Side-chain swaps in a nanobody modelled against Enterococcus faecalis MerR

Target, MerR from Enterococcus faecalis: MTTRTNPYDPKNSNLIKIGSNLKRLRNKKKLSIETFSEKVSLSSKSISNYERGLNLISIESIIRIHESGLFEEYNLLDLFQILIIDVFDSSEK

Starting binder, a 115-residue nanobody: QVQLQESGGGLVQPGGSLRLSCAASGSISSIYIMGWYRQPPGKQREWVATISIFGDARYADSVKGRFAISRDNAKNTVYLQMNDLKPEDTAVYYCNADSFDDDSWGQGTQVTVSS

Predicted structure:
Amino acid sequence: MTTRTNPYDPKNSNLIKIGSNLKRLRNKKKLSIETFSEKVSLSSKSISNYERGLNLISIESIIRIHESGLFEEYNLLDLFQILIIDVFDSSEK
Amino acid sequence: QVQLQESGGGLVQPGGSLRLSCAASGSISSIYIMGWYRQPPGKQREWVATISIFGDARYADSVKGRFAISRDNAKNTVYLQMNDLKPEDTAVYYCNADSFDDDSWGQGTQVTVSS
């Protein structure tokens, strides 16, 4: 806790949650940020910023992750569900 | 948290069939992306099949045409119908439910295909 009674911006909290779930997906493949970034054709800086909740992951980035073939178990909508929709549609999370 | 319980494993001859079931319970607030993975003896766990929240099924190439995944949302249960089983299908089969911030796995059920 950095300061006072309401230290968290709801937008920042959602970005942190999205980033955490992206990190979880990367860790399921047991890949470093560097190797993951290479496989999905994104910069390591972009992946690091997404995972830390500093930037909202773009639609293009999600599409690149899908097109990389790393997550053949998921279609594009599944990735959107995991990364975006579930973060905003959680009553118990 | 979501708890997963697999059942339906066993010993079967080549060419035979089995139907695996995975019942989800616990803190269920929405339909999950669910799937089946397997771990053959001495190998890493590998993806077998996934069913999306919208009911779209995807399969690993090695099982396409022989396995069918389905779900019964009223029972929070996912099934894997495995037909034309081969010795290389021998593995511990794990159910997976994937949602935000929660990657739940069942305990596994053994499938052995042997003559």

The site on MerR combines helical residues (Asn21, Arg24, Lys28, Leu77, Asp78, Gln81, Ile82, Asp86, Asp89 and Ser90) with a loop running from Glu72 to Asn75. Numbering is sequential along each chain and follows no antibody scheme. All structures and all effects of sequence changes are computed predictions, not measurements. Each mutant is compared with the parent sequence, meaning the best design so far. At first this is the starting nanobody, which cannot be placed on the target with confidence.

The first mutant, T50S in CDR2 with S99G in CDR3, is a poorer predicted binder. The swaps remove a methyl group from one loop and a small polar side chain from the other. Neither mutant nor parent docks reliably, so contacts cannot explain the drop, and the start is retained.

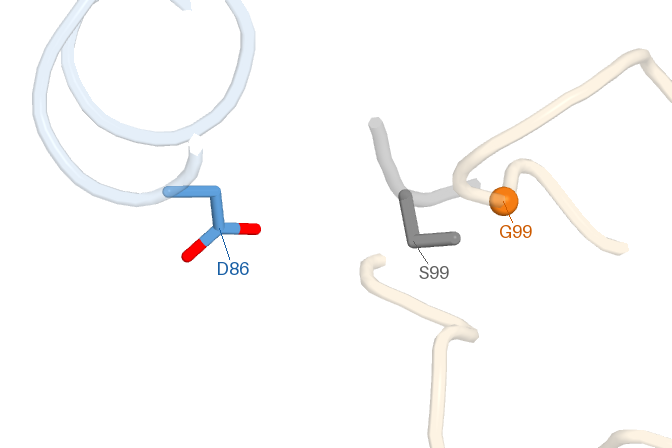
S99G near the target's Asp86, with the old side chain in gray, the new one in orange and target residues in blue. The close-ups each come from a single predicted structure, whose polar contacts are dashed; the discussion ignores those that don't recur across predictions.

Pairing T50S with N96I, which makes a polar CDR3 position hydrophobic, also gives a poorer predicted binder. The placement stays uncertain. Ser50 is common to both mutants, but it is never tested alone and cannot be singled out.

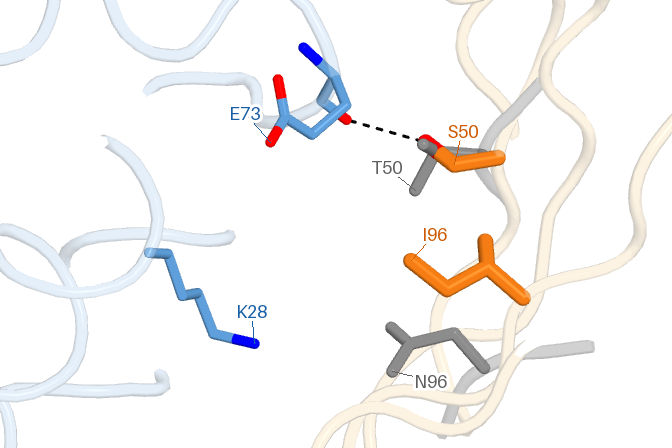
T50S and N96I, shown with the target's Lys28 and Glu73.

With F54L in CDR2 and D103R in CDR3, the nanobody is a poorer predicted binder than its parent. One swap trades an aromatic ring for a smaller aliphatic group and the other reverses a charge. Again there is no dependable model of the complex to interpret, and neither is kept.

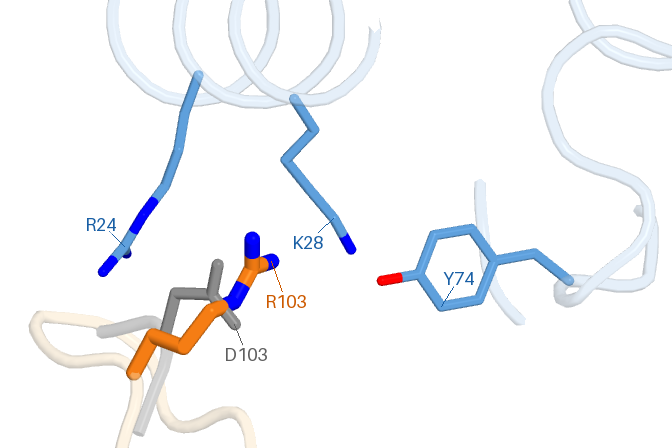
D103R, shown with the target's Arg24, Lys28 and Tyr74.

The single CDR1 swap I31R makes a better predicted binder. The nanobody now takes up a defined position, with its Arg31 just grazing the target's Asp86. A positive side chain may suit this acidic part of MerR better than isoleucine does, although so faint a contact hardly explains the gain. This mutant becomes the parent sequence.

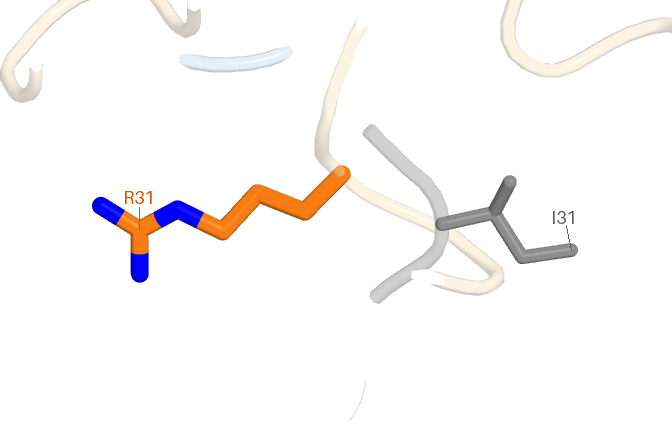
I31R, with no target residue close enough to be drawn.

R31K in CDR1 together with D56E in CDR2 is about as good a predicted binder as the parent. Both swaps conserve charge. The binder's Lys31 brushes the target's Asp86 as arginine did, while the longer Glu56 turns a marginal contact with the target's Asn75 into a hydrogen bond. That bond brings no net benefit in this pair, and the parent stands.

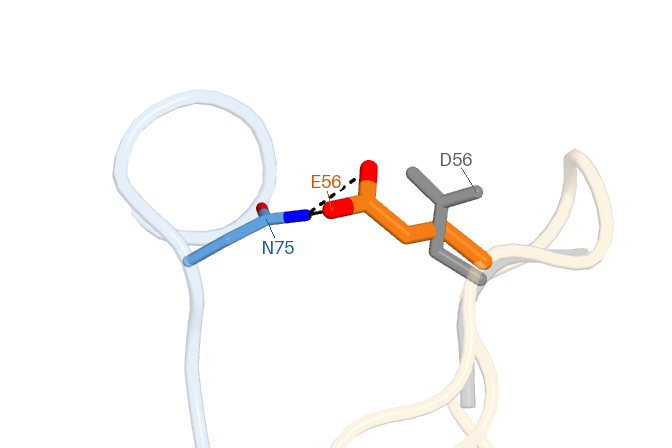
D56E beside the target's Asn75.

Two adjacent CDR3 swaps, S99R and F100T, leave predicted binding essentially unchanged. In the parent, the backbone of Ser99 hydrogen-bonds to the target's Arg24. Phe100 makes a backbone bond to the target's Asn21 and lies against Asn21, Ile82, Asp86, Val87 and Ser90. In the mutant, Arg99 only skims the target's Arg24, Asp86 and Glu92. Thr100 contacts Asn21 and Asp86, bonds through its backbone to Arg24 and Asp86, and through its hydroxyl to Asp86 and the Ile82 backbone. Polar contacts seem to offset the lost ring, but the swaps are not carried forward.

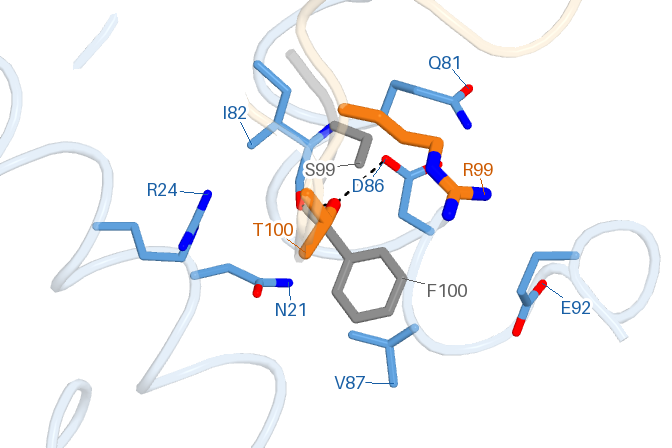
S99R and F100T among target residues including Asn21, Arg24, Ile82, Asp86 and Glu92.

T50P, alone in CDR2, yields a poorer predicted binder. The parent's Thr50 hydrogen-bonds to the backbone of the target's Glu73, and with proline the complex is no longer reliably placed. Proline has no hydroxyl to make that bond and may also distort the strand leading into CDR2. Threonine stays.

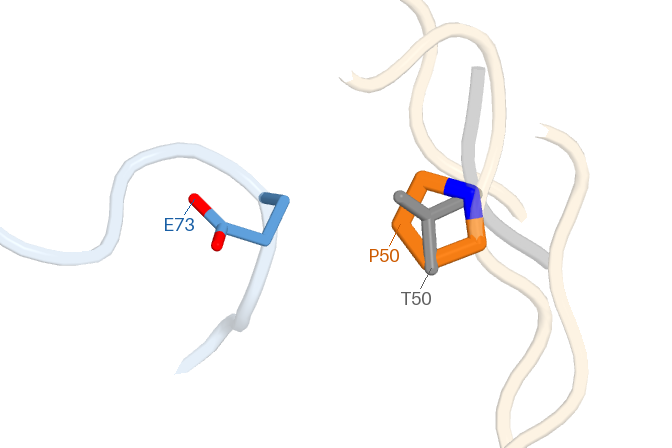
T50P next to the target's Glu73.

The mutant carrying I53V in CDR2 and F100G in CDR3 is a better predicted binder. The binder's Val53 rests on the target's Gln81 just as isoleucine did. Gly100 gives up the ring's broad contacts and the bond to the target's Asn21, and its backbone bonds to Arg24 and Asp86 instead. In CDR1, the binder's Ile33 gains a contact with the target's Gln81. Removing bulk may let the nanobody seat differently on the helices, though the two swaps are not separated here. Both pass into the parent sequence.

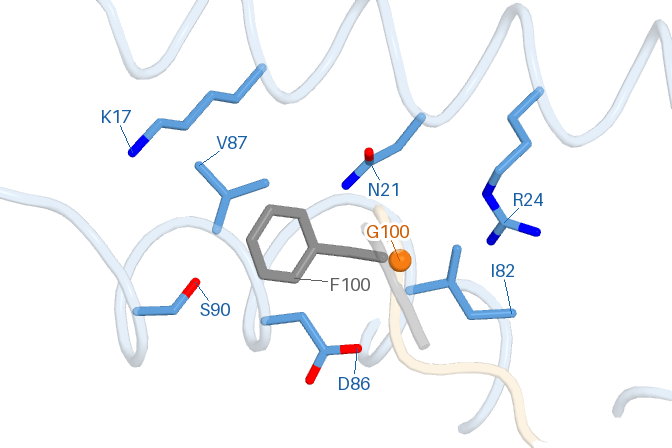
F100G, shown with target residues including Asn21, Arg24, Ile82, Asp86 and Val87.

G100K gives a poorer predicted binder. The binder's Lys100 lies against the target's Asp86 and keeps the backbone bond to it, but forms no salt bridge. The backbone bond to the target's Arg24 disappears, as does the contact between the binder's Ile33 and the target's Gln81. A long side chain at this CDR3 position apparently unsettles the fit elsewhere, and glycine remains.

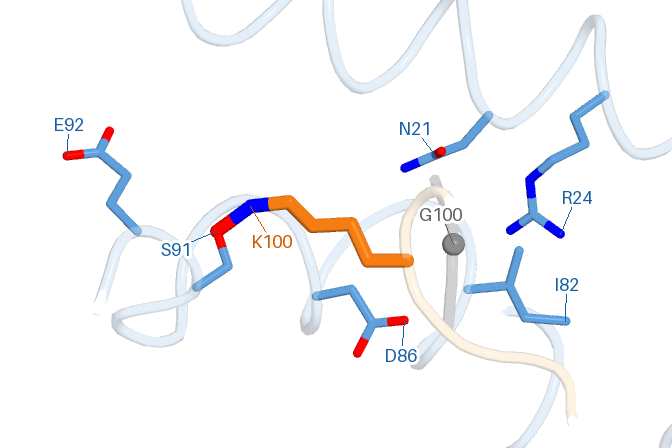
G100K near the target's Asn21, Arg24, Ile82 and Asp86.

Combining G100T and D103E in CDR3 also produces a poorer predicted binder. The binder's Thr100 makes backbone bonds to the target's Asn21 and Arg24, hydrogen-bonds to Asp86, and contacts Asn21, Asp86 and Val87. The parent's Asp103 lies against the target's Arg24 and forms salt bridges with it and Lys28, whereas Glu103 keeps only the bridge to Lys28. The binder's Ile33 again leaves the target's Gln81. Either swap could be responsible, and the pair is dropped.

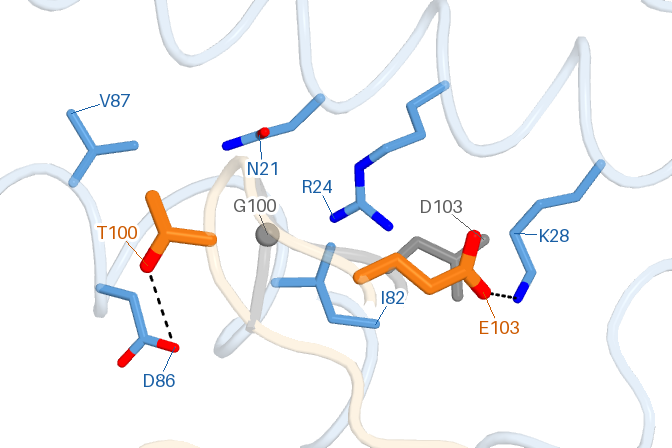
G100T and D103E, shown with target residues including Asn21, Arg24, Lys28 and Asp86.

I33H in CDR1 plus R58V in CDR2 is a far poorer predicted binder. The parent's Ile33 nestles among the target's Tyr74, Asp78, Gln81 and Ile82, while its Arg58 bonds to the Glu72 backbone and lies along Tyr74 and Asn75. The mutant has no trustworthy placement. Histidine is probably a poor match for a niche filled by a branched hydrophobic group, and valine lacks arginine's reach and hydrogen-bond donors, but their shares of the loss are unknown.

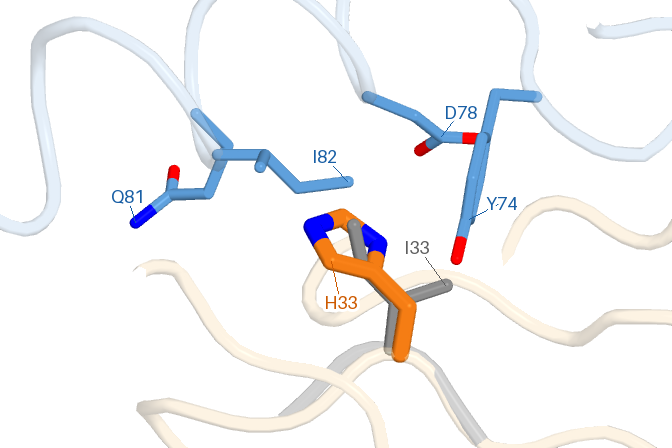
I33H among the target's Tyr74, Asp78, Gln81 and Ile82.

G100Y by itself makes a poorer predicted binder. The binder's new ring spreads over the target's Lys17, Asn21, Asp86 and Val87, but glycine's backbone bonds to Arg24 and Asp86 are gone, along with the contact from the binder's Ile33 to the target's Gln81. As with lysine, the added surface does not seem to repay what it displaces.

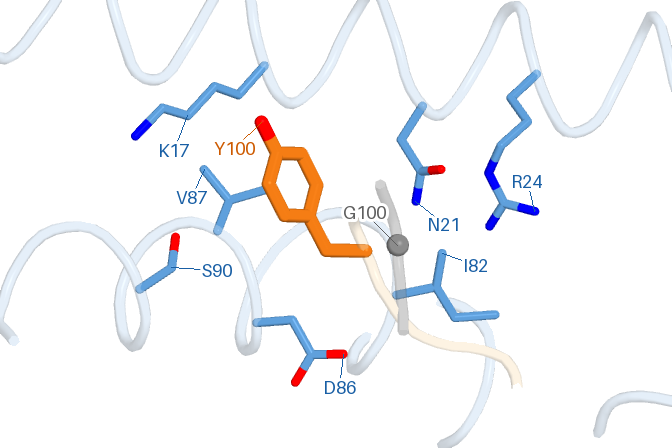
G100Y, shown with target residues including Lys17, Asn21, Arg24, Asp86 and Val87.

When R58W accompanies G100Y, the result is a far poorer predicted binder than the parent. The docking becomes uncertain, so the contacts of the binder's Arg58 with the target's Glu72, Tyr74 and Asn75 have no reliable replacement. Tyr100 alone costs less and still allows a defined complex, which points to Trp58 for the extra damage. A rigid indole probably cannot follow the target's loop as arginine does. The parent is unchanged.

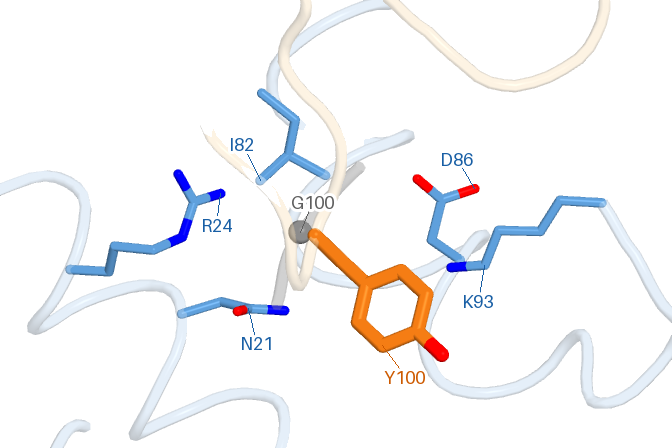
G100Y in the mutant that also carries R58W, with target residues including Asn21, Arg24, Ile82 and Asp86.

Lengthening two CDR3 acids, D98E and D103E, gives a far better predicted binder. In the parent, Asp98 and Asp103 each form salt bridges with both Arg24 and Lys28 of the target. Now the binder's Glu98 pairs with Arg24, keeps the hydrogen bond to the target's Tyr74, and adds close contact with Tyr74 and Ile82. The binder's Glu103 lies against Lys28 and pairs with it. The nanobody's framework Tyr37 also gains a hydrogen bond to the target's Lys28, while its Gly100 loses the bond to Asp86.

The extra methylene groups plausibly let each acid settle on its own partner and add some nonpolar contact. D103E also appears in the poorer mutant with Thr100, and neither glutamate is tested alone, so the gain belongs to the pair. Both enter the parent sequence.

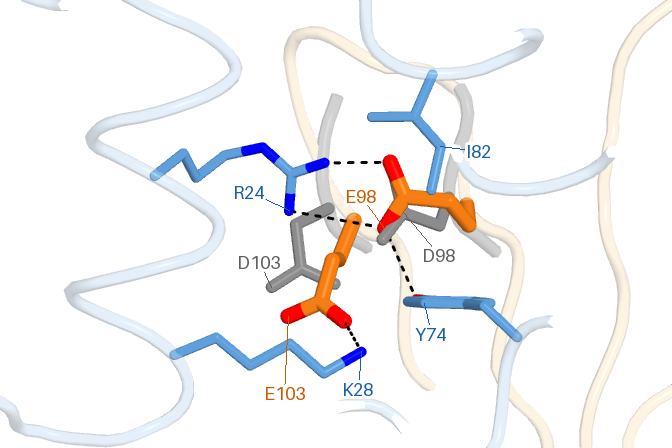
D98E and D103E with the target's Arg24, Lys28, Tyr74 and Ile82.

D56L in CDR2 with E103Y in CDR3 is a far poorer predicted binder. The binder's Leu56 is as marginal to the target's Asn75 as aspartate was. Tyr103 still lies against the target's Lys28, but a neutral hydrogen bond replaces the salt bridge. The binder's Gly100 regains its bond to the target's Asp86, and its Ile33 loses contact with Tyr74. The missing charge pair is the likeliest cause, although both swaps remove an acid. Neither is adopted.

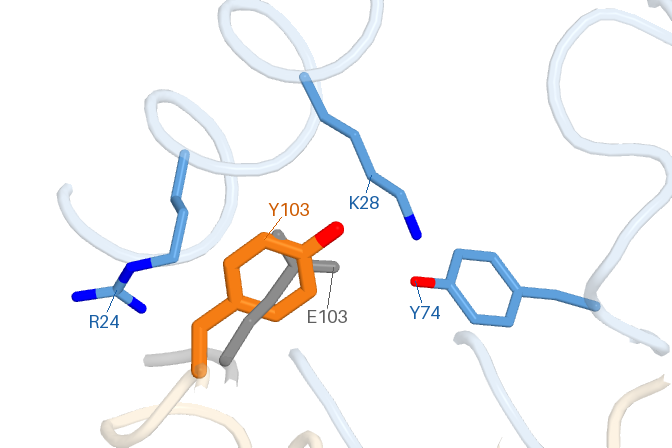
E103Y near the target's Arg24, Lys28 and Tyr74.

S52N in CDR2 and G100W in CDR3 together make a far poorer predicted binder. The binder's Asn52 hydrogen-bonds to the target's Asp78, which serine only brushed. Trp100 covers the target's Lys17, Asn21, Asp86, Val87 and Ser90 and makes backbone bonds to Asn21 and Arg24. The binder's Ser99 adds a backbone bond to the target's Arg24, and its Glu98 adds a bridge to Lys28. However, Glu98 loses its bond to the target's Tyr74, and the binder's Ile33 parts from Gln81. This echoes the other replacements of Gly100, though Asn52 may contribute. The parent is kept.

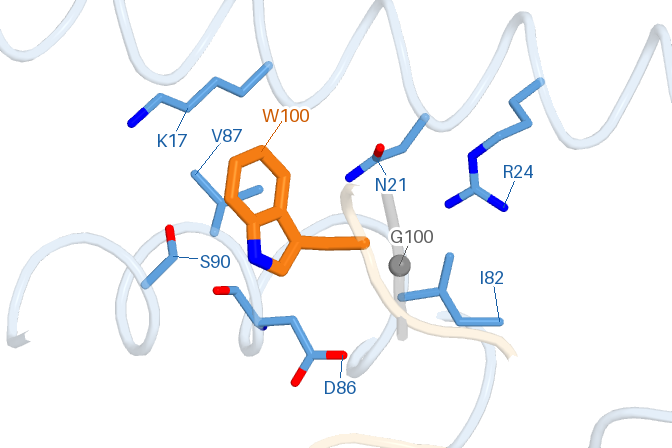
G100W, shown with target residues including Lys17, Asn21, Arg24, Asp86, Val87 and Ser90.

The best design overall carries I31R, I53V, D98E, F100G and D103E. It is a far better predicted binder than the start, and its interface is modelled with confidence.

Final sequence: QVQLQESGGGLVQPGGSLRLSCAASGSISSRYIMGWYRQPPGKQREWVATISVFGDARYADSVKGRFAISRDNAKNTVYLQMNDLKPEDTAVYYCNAESGDDESWGQGTQVTVSS

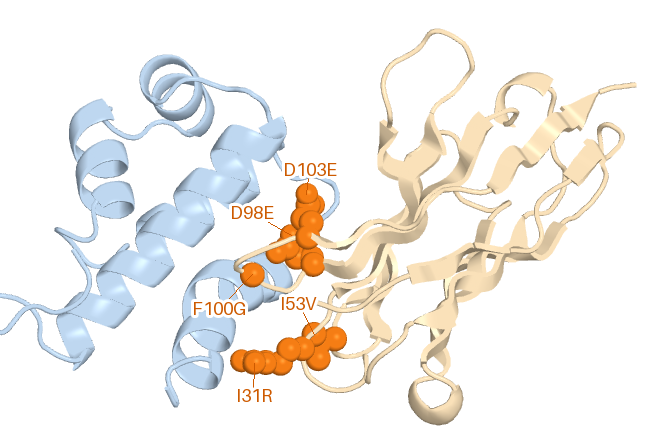
The whole final complex, with the target in pale blue, the binder in pale orange and the side chains that differ from the start as orange spheres.

Against MerR, the predictions favor an acidic CDR3, with Glu98 pairing with the target's Arg24 and reaching Tyr74 and Ile82, and Glu103 pairing with the target's Lys28, supported by the binder's Tyr37. Between those acids they favor glycine at 100, which offers its backbone to the target's Arg24. They also favor keeping the binder's hydrophobic Ile33 among the target's Tyr74, Asp78, Gln81 and Ile82, with the binder's Val53 on Gln81 and Phe54 on Leu77. The target's loop is met by the binder's Thr50 and Arg58, which hydrogen-bond to its backbone, and by the framework Trp47, which lies against Glu72 and Glu73. At binder position 31 a positive side chain is preferred to isoleucine, and in the final model this arginine rests against the target's Asp89.

The predictions disfavor proline at binder position 50, tryptophan at 58, and lysine or tyrosine at 100. On the weaker evidence of paired swaps, they also argue against threonine or tryptophan in place of Gly100, histidine at 33, valine at 58 and loss of the acid at 103. Added contacts are a poor guide here, since every replacement of Gly100 brings new side-chain contacts, yet each comes with the binder's Ile33 leaving the target's Gln81 and with weaker predicted binding.